Interviewer: What surface of the target does this binder cover?

Designer: The target is a SnoaL-like domain-containing protein, and the site takes in its N-terminus, its first helix, part of another helix and a strand-and-loop segment near the C-terminus. All structures here, and every gain or loss in binding, are computed predictions that no measurement has confirmed.

Interviewer: The target sequence is: MLSRAFAEEFANDWLSAWNDRDIDRILSHYADDVVFHSPRIALVMENDATTVRGKKALQAYWTEALSRARSLFFAIDNVLVGSDAVTILYTNHREEKVAETFIFNEDGEVSLSIAAYGPA

The starting minibinder, 66 residues long, is: GARKFDPVESFAAAYRIARELQEKEGVPRERAGQAVKDFMAFRRSGKGSPRATEEEIRRFQDKAVQ

Modelled complex:
């Protein structure tokens, strides 16, 4: 079961890495075989995809997403702790509320992540 | 100079510290959480090895078990 201390440390590093646009630091939290779900994948990749599989594909996706988001900034709203999960509630640079859930494997790396968006 | 903080090794080690304390030693989540905080402060200080070692991990686990 995850500790709140771990969840808070993870969330702070994760958001800091995004706000620094440091893709390598962001990806350092993820397993090689990660699965990532988001409704924004289709918009960024200009296709019908809602899922990215694997760390290399995720790197490519986030590189493209960052190229389109010239003023990216995430502000933390809260950190919620599950059994083997963290949900970060944050507000993005477009003023959208985001709930991003991270499932950790036994090695402490994110193996599944899901982003869900509220209204702007 | 001071050694740089390595987030990959530090977060994997922190996860392991808390998980093993709770699952293998029966330590309450709050005390396992304190061990994580202490470990991360140690890692950020630059005093630890460049990569978290088994000895460092066990040191912080042992303190939490008493």
């Amino acid at each position: 079961m995850l500790s709140r201390a771990f969840a808070e440390e993870f969330a702070n590093d994760w958001l800091s890495a995004w706000n620094d646009r440091d893709i390598d630091r962001i990806l350092s939290h993820y397993a090689d075989d990660v699965v990532f779900h988001s409704p924004r994948i289709a918009l960024v990749m200009e296709n019908d995809a809602t899922t990215v599989r694997g760390k290399k594909a995720l790197q490519a996706y986030w590189t493209e997403a960052l190229s389109r988001a010239r003023s990216l900034f995430f502000a933390i709203d809260n950190v919620l702790v599950g059994s083997d999960a963290v949900t970060i509630l944050y507000t993005n640079h477009r003023e959208e509320k985001v709930a991003e859930t991270f499932i950790f494997n036994e090695d402490g790396e994110v193996s599944l992540s899901i982003a869900a968006y509220g209204p702007a | 100079g001071a050694r740089k903080f390595d987030p990959v090794e530090s977060f994997a080690a922190a996860y392991r510290i808390a998980r093993e304390l709770q699952e293998k030693e029966g330590v309450p989540r709050e005390r396992a959480g304190q061990a994580v905080k202490d470990f991360m402060a140690f890692r950020r200080s630059g005093k630890g090895s460049p990569r978290a070692t088994e000895e460092e991990i066990r040191r912080f686990q042992d303190k939490a078990v008493q």

Each variant is compared with the parent sequence, meaning the best design so far. Does Q22Y make the minibinder a weaker binder?

Designer: Yes, it is predicted to be weaker. An aromatic ring replaces an amide in the binder's first helix. Neither design can be placed reliably on the target, so contacts offer no explanation.

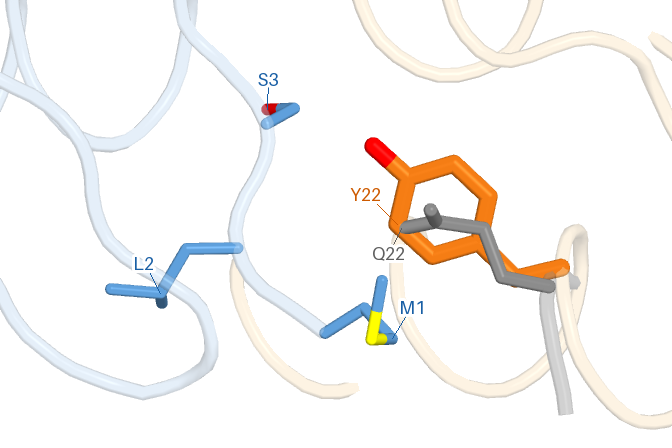
Q22Y near target M1, L2 and S3, with the old side chain gray, the new one orange and target residues blue. Here and below, any dashes link polar atoms that lie close in one sampled model; the discussion ignores those that don't recur across predictions.

Interviewer: Is binding better after R29P, or not?

Designer: Not better; predicted binding is about the same. The binder's second helix trades a positive charge for a rigid ring, still without a dependable bound arrangement. The parent sequence stays.

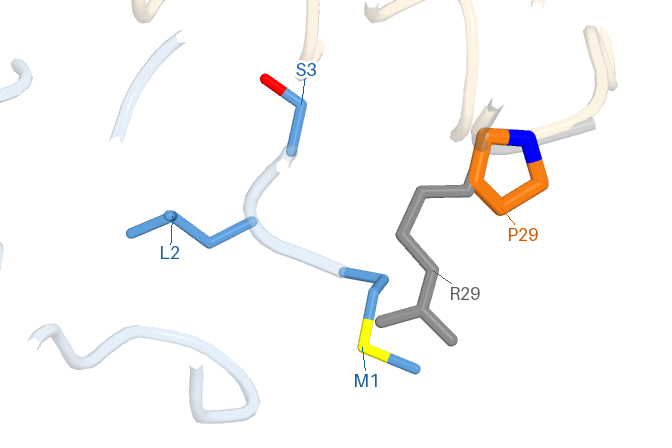
R29P beside target M1, L2 and S3.

Interviewer: Evaluate G33D: better binder, worse binder, or equivalent?

Designer: A better binder in the prediction, and the edit is carried forward. A defined complex now appears, where D33 in the binder's second helix hydrogen-bonds to target S3 and the backbone of R4 and A5, and rests against A5. Aspartate suits the exposed backbone amides at the start of a helix, so it plausibly supplies an anchor that glycine cannot.

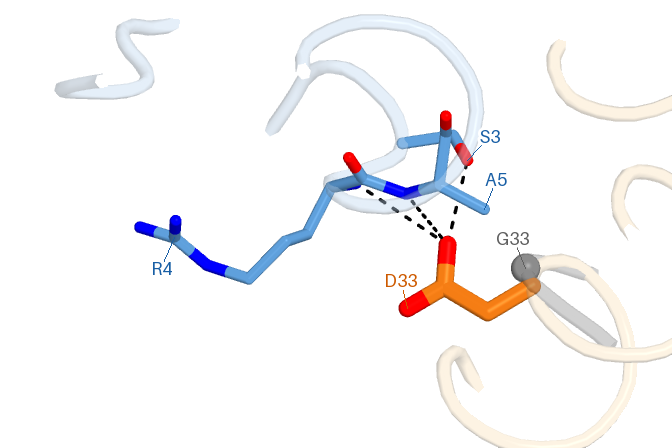
G33D with target S3, R4 and A5.

Interviewer: If the Y15P variant were made, would it lose grip on the target?

Designer: Yes, its predicted grip would loosen greatly. Y15, in the binder's first helix, lies against target F6, F104 and G108 and hydrogen-bonds to the N105 backbone. With proline, no reliable complex emerges, probably because the ring is lost and the helix is strained.

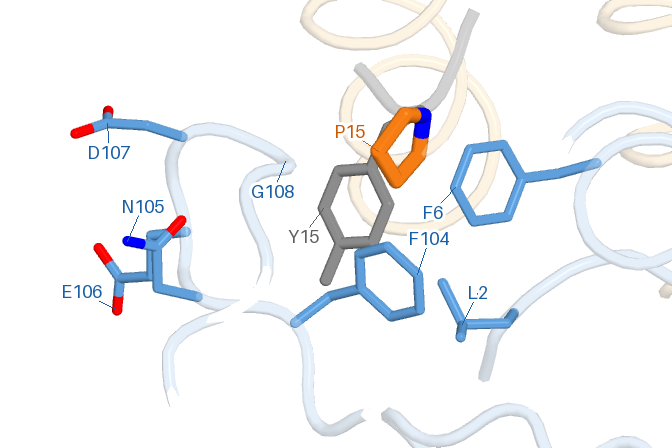
Y15P among target L2, F6 and F104 through G108.

Interviewer: What is the expected binding outcome of V36R?

Designer: Probably much diminished binding. V36, in the binder's second helix, nestles against target A5 and F6, whereas the variant has no clear placement. Arginine seems too long and too polar for that hydrophobic spot.

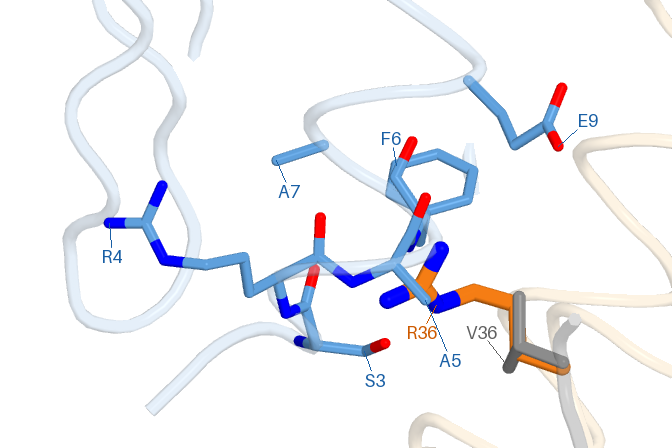
V36R laid onto the parent's pose, near target A5, F6 and E9.

Interviewer: Does Y15K weaken binding?

Designer: Yes, predicted binding is weaker, and the docking becomes uncertain. A flexible, charged lysine is presumably a poor substitute for the flat ring that meets target F6 and F104.

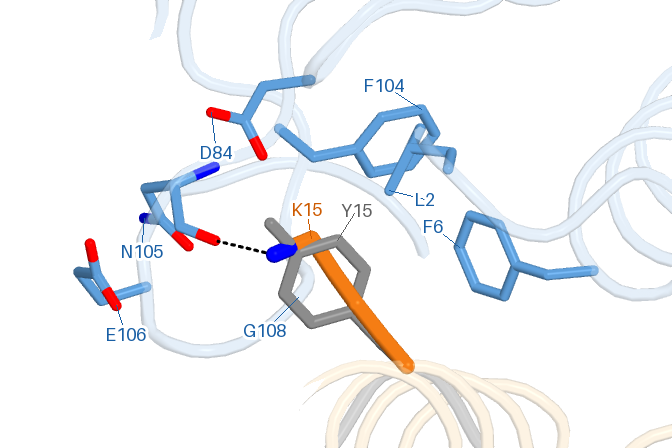
Y15K with target residues including F6, F104, N105 and G108.

Interviewer: Is binding better after V36K?

Designer: No, it is computed to be far worse. Valine's fit against target A5 and F6 gives way to an unsettled complex. As with arginine, the likely cost is burying a long, charged side chain.

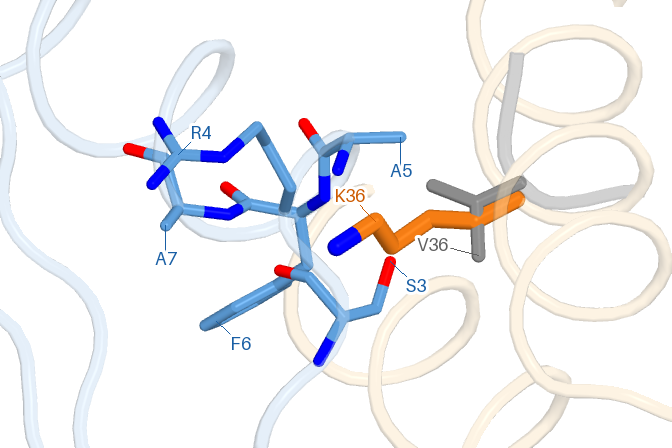
V36K laid onto the parent's pose, beside target S3 through A7.

Interviewer: How does M40H rate: better, worse or equivalent?

Designer: A worse binder, by prediction. M40, in the binder's second helix, lies along target E9, and the histidine variant has no trustworthy fit. Methionine may follow the carbon portion of that glutamate better than a stiff, polar ring can.

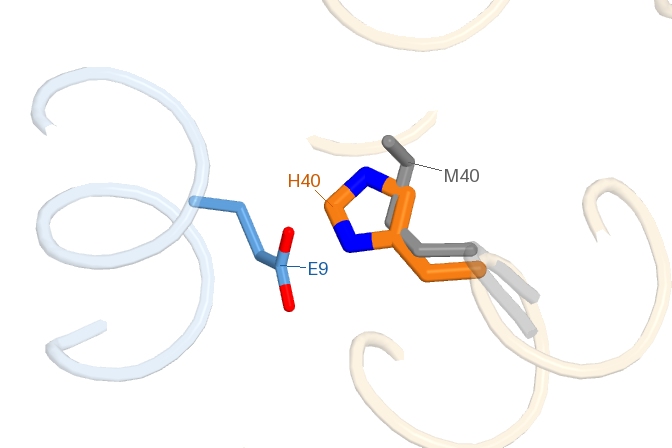
M40H next to target E9.

Interviewer: Would the F11R variant lose grip?

Designer: Yes, its grip is expected to loosen. F11, in the binder's first helix, contacts target F6, E9, F10, D13 and H29. Arginine yields no convincing complex despite the nearby acids, which suggests that nonpolar packing matters more here than charge pairing.

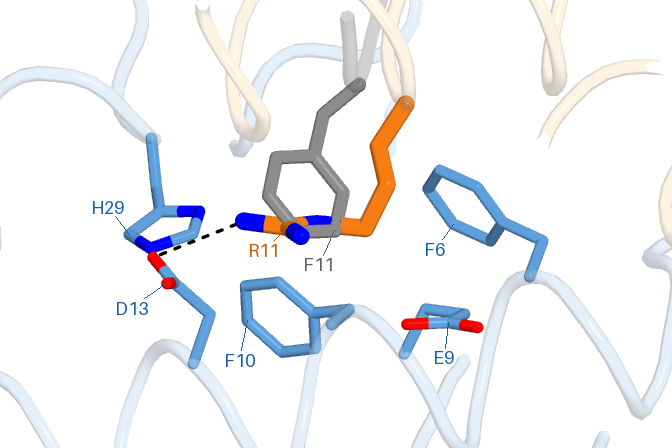
F11R facing target F6, E9, F10, D13 and H29.

Interviewer: What outcome is expected for F11I?

Designer: Probably much improved binding, and F11I joins G33D in the parent sequence. Isoleucine keeps the contacts with target F6, E9, F10 and D13 but gives up H29. Elsewhere, binder V8 now reaches target H29, binder A12 meets target G108, and binder R16 meets target D107. The smaller hydrophobic side chain may let the whole helix settle closer.

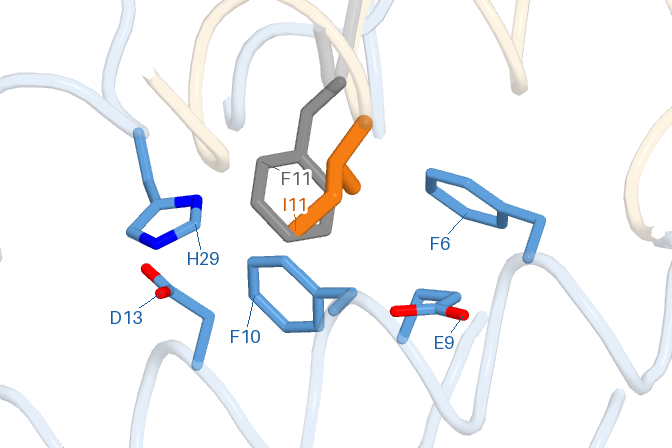
F11I facing target F6, E9, F10, D13 and H29.

Interviewer: Does K37L make this a weaker binder?

Designer: Yes, far weaker in the prediction. K37, in the binder's second helix, leans on target A5, and with leucine the binding mode is unresolved. Leucine could also pack against alanine, so that contact does not explain the loss.

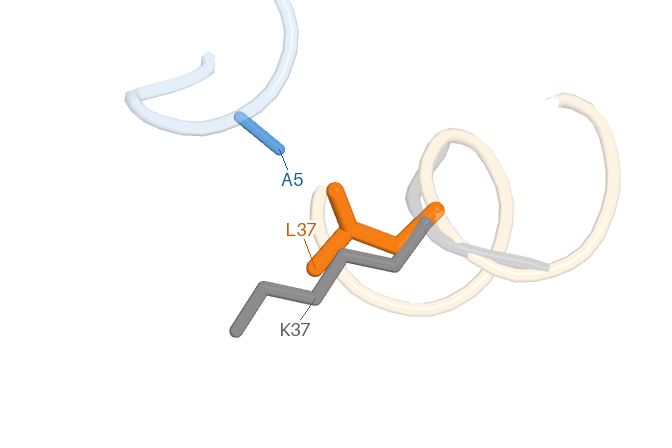
K37L laid onto the parent's pose, next to target A5.

Interviewer: Is binding better after Y15R, or not?

Designer: It is predicted to be much worse. In the current parent, Y15 touches target L2, F6, F104, E106 and G108. Arginine keeps L2, F6 and G108 but loses F104 and E106. Binder R16 also leaves target D107, although binder P7 picks up target R25. Tyrosine's ring appears to fill this patch better.

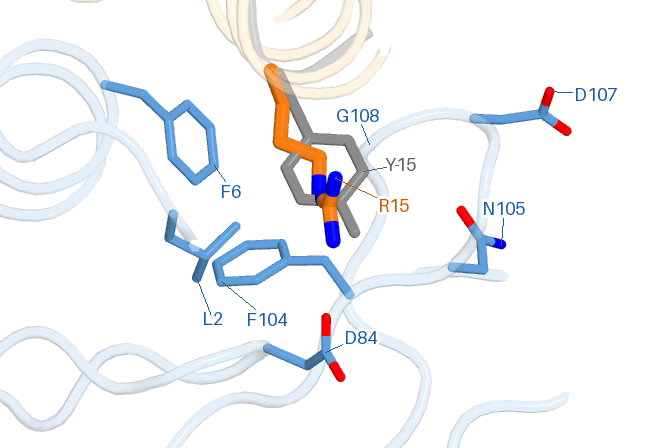
Y15R with target residues including L2, F6, F104 and G108.

Interviewer: Evaluate D33Y: better, worse or equivalent?

Designer: A far worse binder as modelled, with no secure placement. Tyrosine presumably cannot reproduce aspartate's compact hydrogen bonding to target S3 and the backbone of R4 and A5.

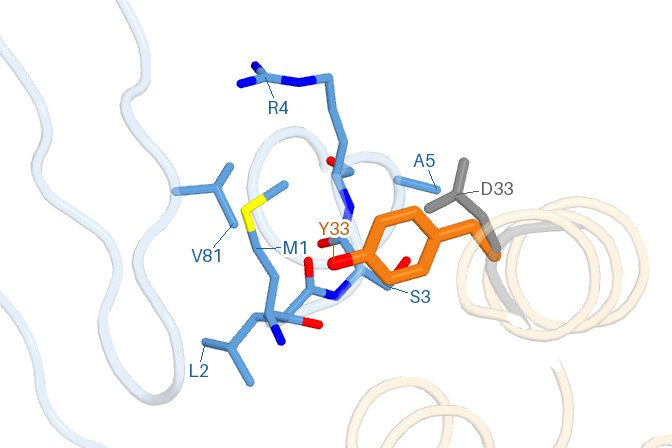
D33Y laid onto the parent's pose, near target M1 through A5.

Interviewer: If R44P were made, would the binder lose grip?

Designer: Yes, its computed grip would loosen sharply. R44, in the binder's second helix, forms a salt bridge with target E9, while the variant has no well-defined complex. Proline removes the charge and can distort the helix, and either could be responsible.

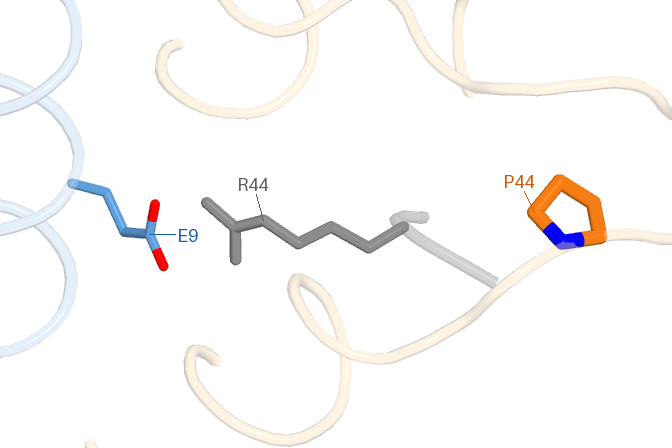
R44P laid onto the parent's pose, opposite target E9.

Interviewer: What is the expected outcome of Q22L?

Designer: Probably greatly diminished binding, and the docking is again in doubt. Binder Q22 only grazes target M1, too little to explain so large a drop. Tyrosine also fares worse here, in the starting design, so a polar amide may be preferred.

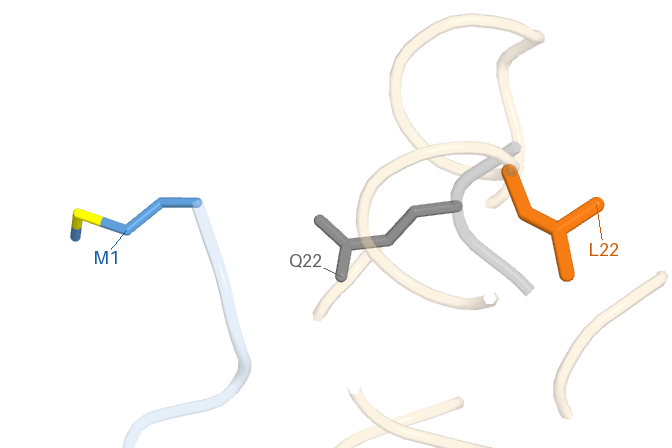
Q22L laid onto the parent's pose, by target M1.

Interviewer: Does V8H weaken binding?

Designer: Yes, modelled binding is weaker. V8, in the binder's first helix, sits against target S28 and H29. Histidine stays on S28 and adds a hydrogen bond to its backbone, but loses H29. The new bond apparently does not repay the lost packing.

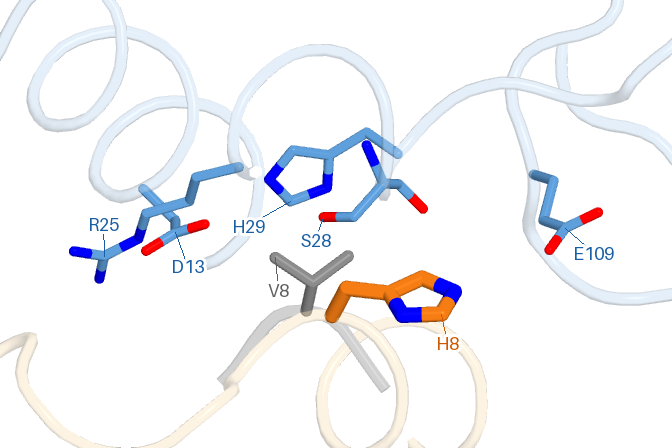
V8H with target residues including R25, S28 and H29.

Interviewer: Is binding better after Y15W, or not?

Designer: No, the prediction is far worse. Tryptophan keeps target F6, F104, E106 and G108 and adds N105 and D107, but loses L2. Binder A12 and R16 part from target G108 and D107, and binder R19 loses its hydrogen bond to the target E106 backbone. The larger ring may push its neighbours off the loop.

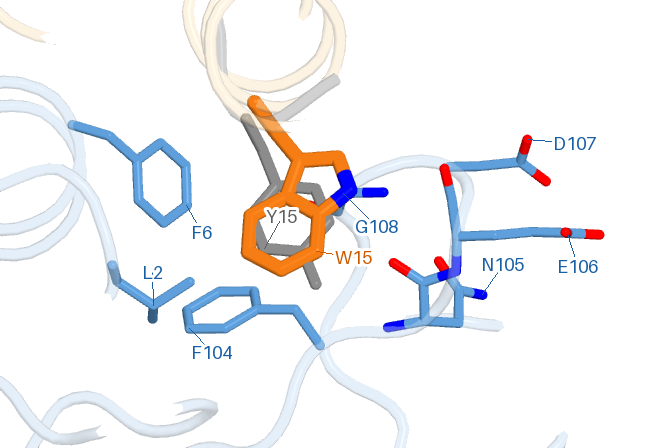
Y15W among target L2, F6 and F104 through G108.

Interviewer: And P7I: better binder, worse binder, or equivalent?

Designer: A better binder by prediction, and the edit is kept. In the binder's first helix, proline and isoleucine both touch target D13, and binder R19 loses its hydrogen bond to the target E106 backbone, so the contacts do not explain the gain.

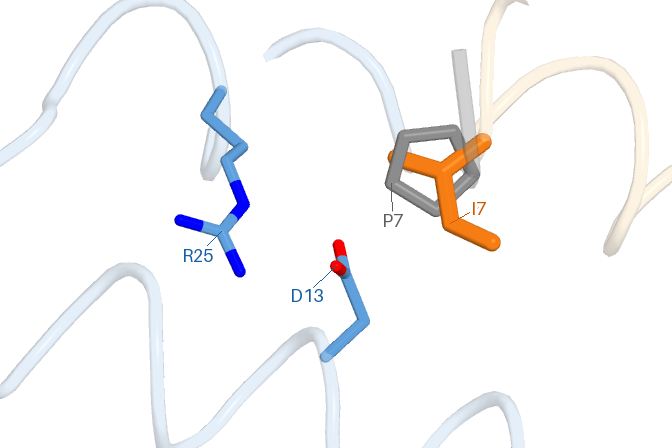
P7I near target D13 and R25.

Interviewer: Which design ranks highest overall?

Designer: P7I/F11I/G33D, which has a confidently modelled interface and is predicted to bind far better than the start. Its sequence is: GARKFDIVESIAAAYRIARELQEKEGVPRERADQAVKDFMAFRRSGKGSPRATEEEIRRFQDKAVQ

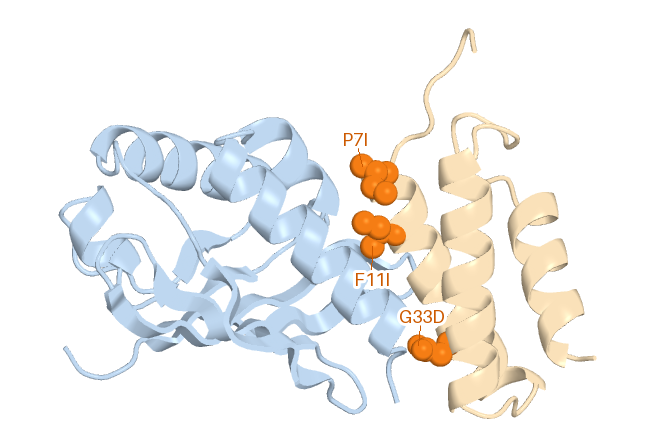
The whole final complex, with the target pale blue, the binder pale orange and the P7I/F11I/G33D side chains as orange spheres.

Interviewer: What does this target want from a binder?

Designer: The predictions favor a hydrophobic centre around target F6, with polar anchors beside it. On the binder's first helix, that means isoleucine at 11 against target F6 and F10, and tyrosine at 15 among target L2, F6 and F104. Isoleucine at 7 covers target D13, valine at 8 meets target S28 and H29, and glutamine at 22 hydrogen-bonds to the target M1 backbone in the final model.

On the second helix, they favor aspartate at 33 to cap the target's first helix, compact valine at 36 on target A5 and F6, and lysine at 37 beside that alanine. Methionine at 40 and arginine at 44 engage target E9 through packing and charge.

They disfavor positive charge at binder positions 11, 15 and 36, proline at 15 or 44, and bulkier rings such as tryptophan at 15 or tyrosine at 22 or 33. Histidine at 8 or 40 and leucine at 22 or 37 are also predicted to cost binding.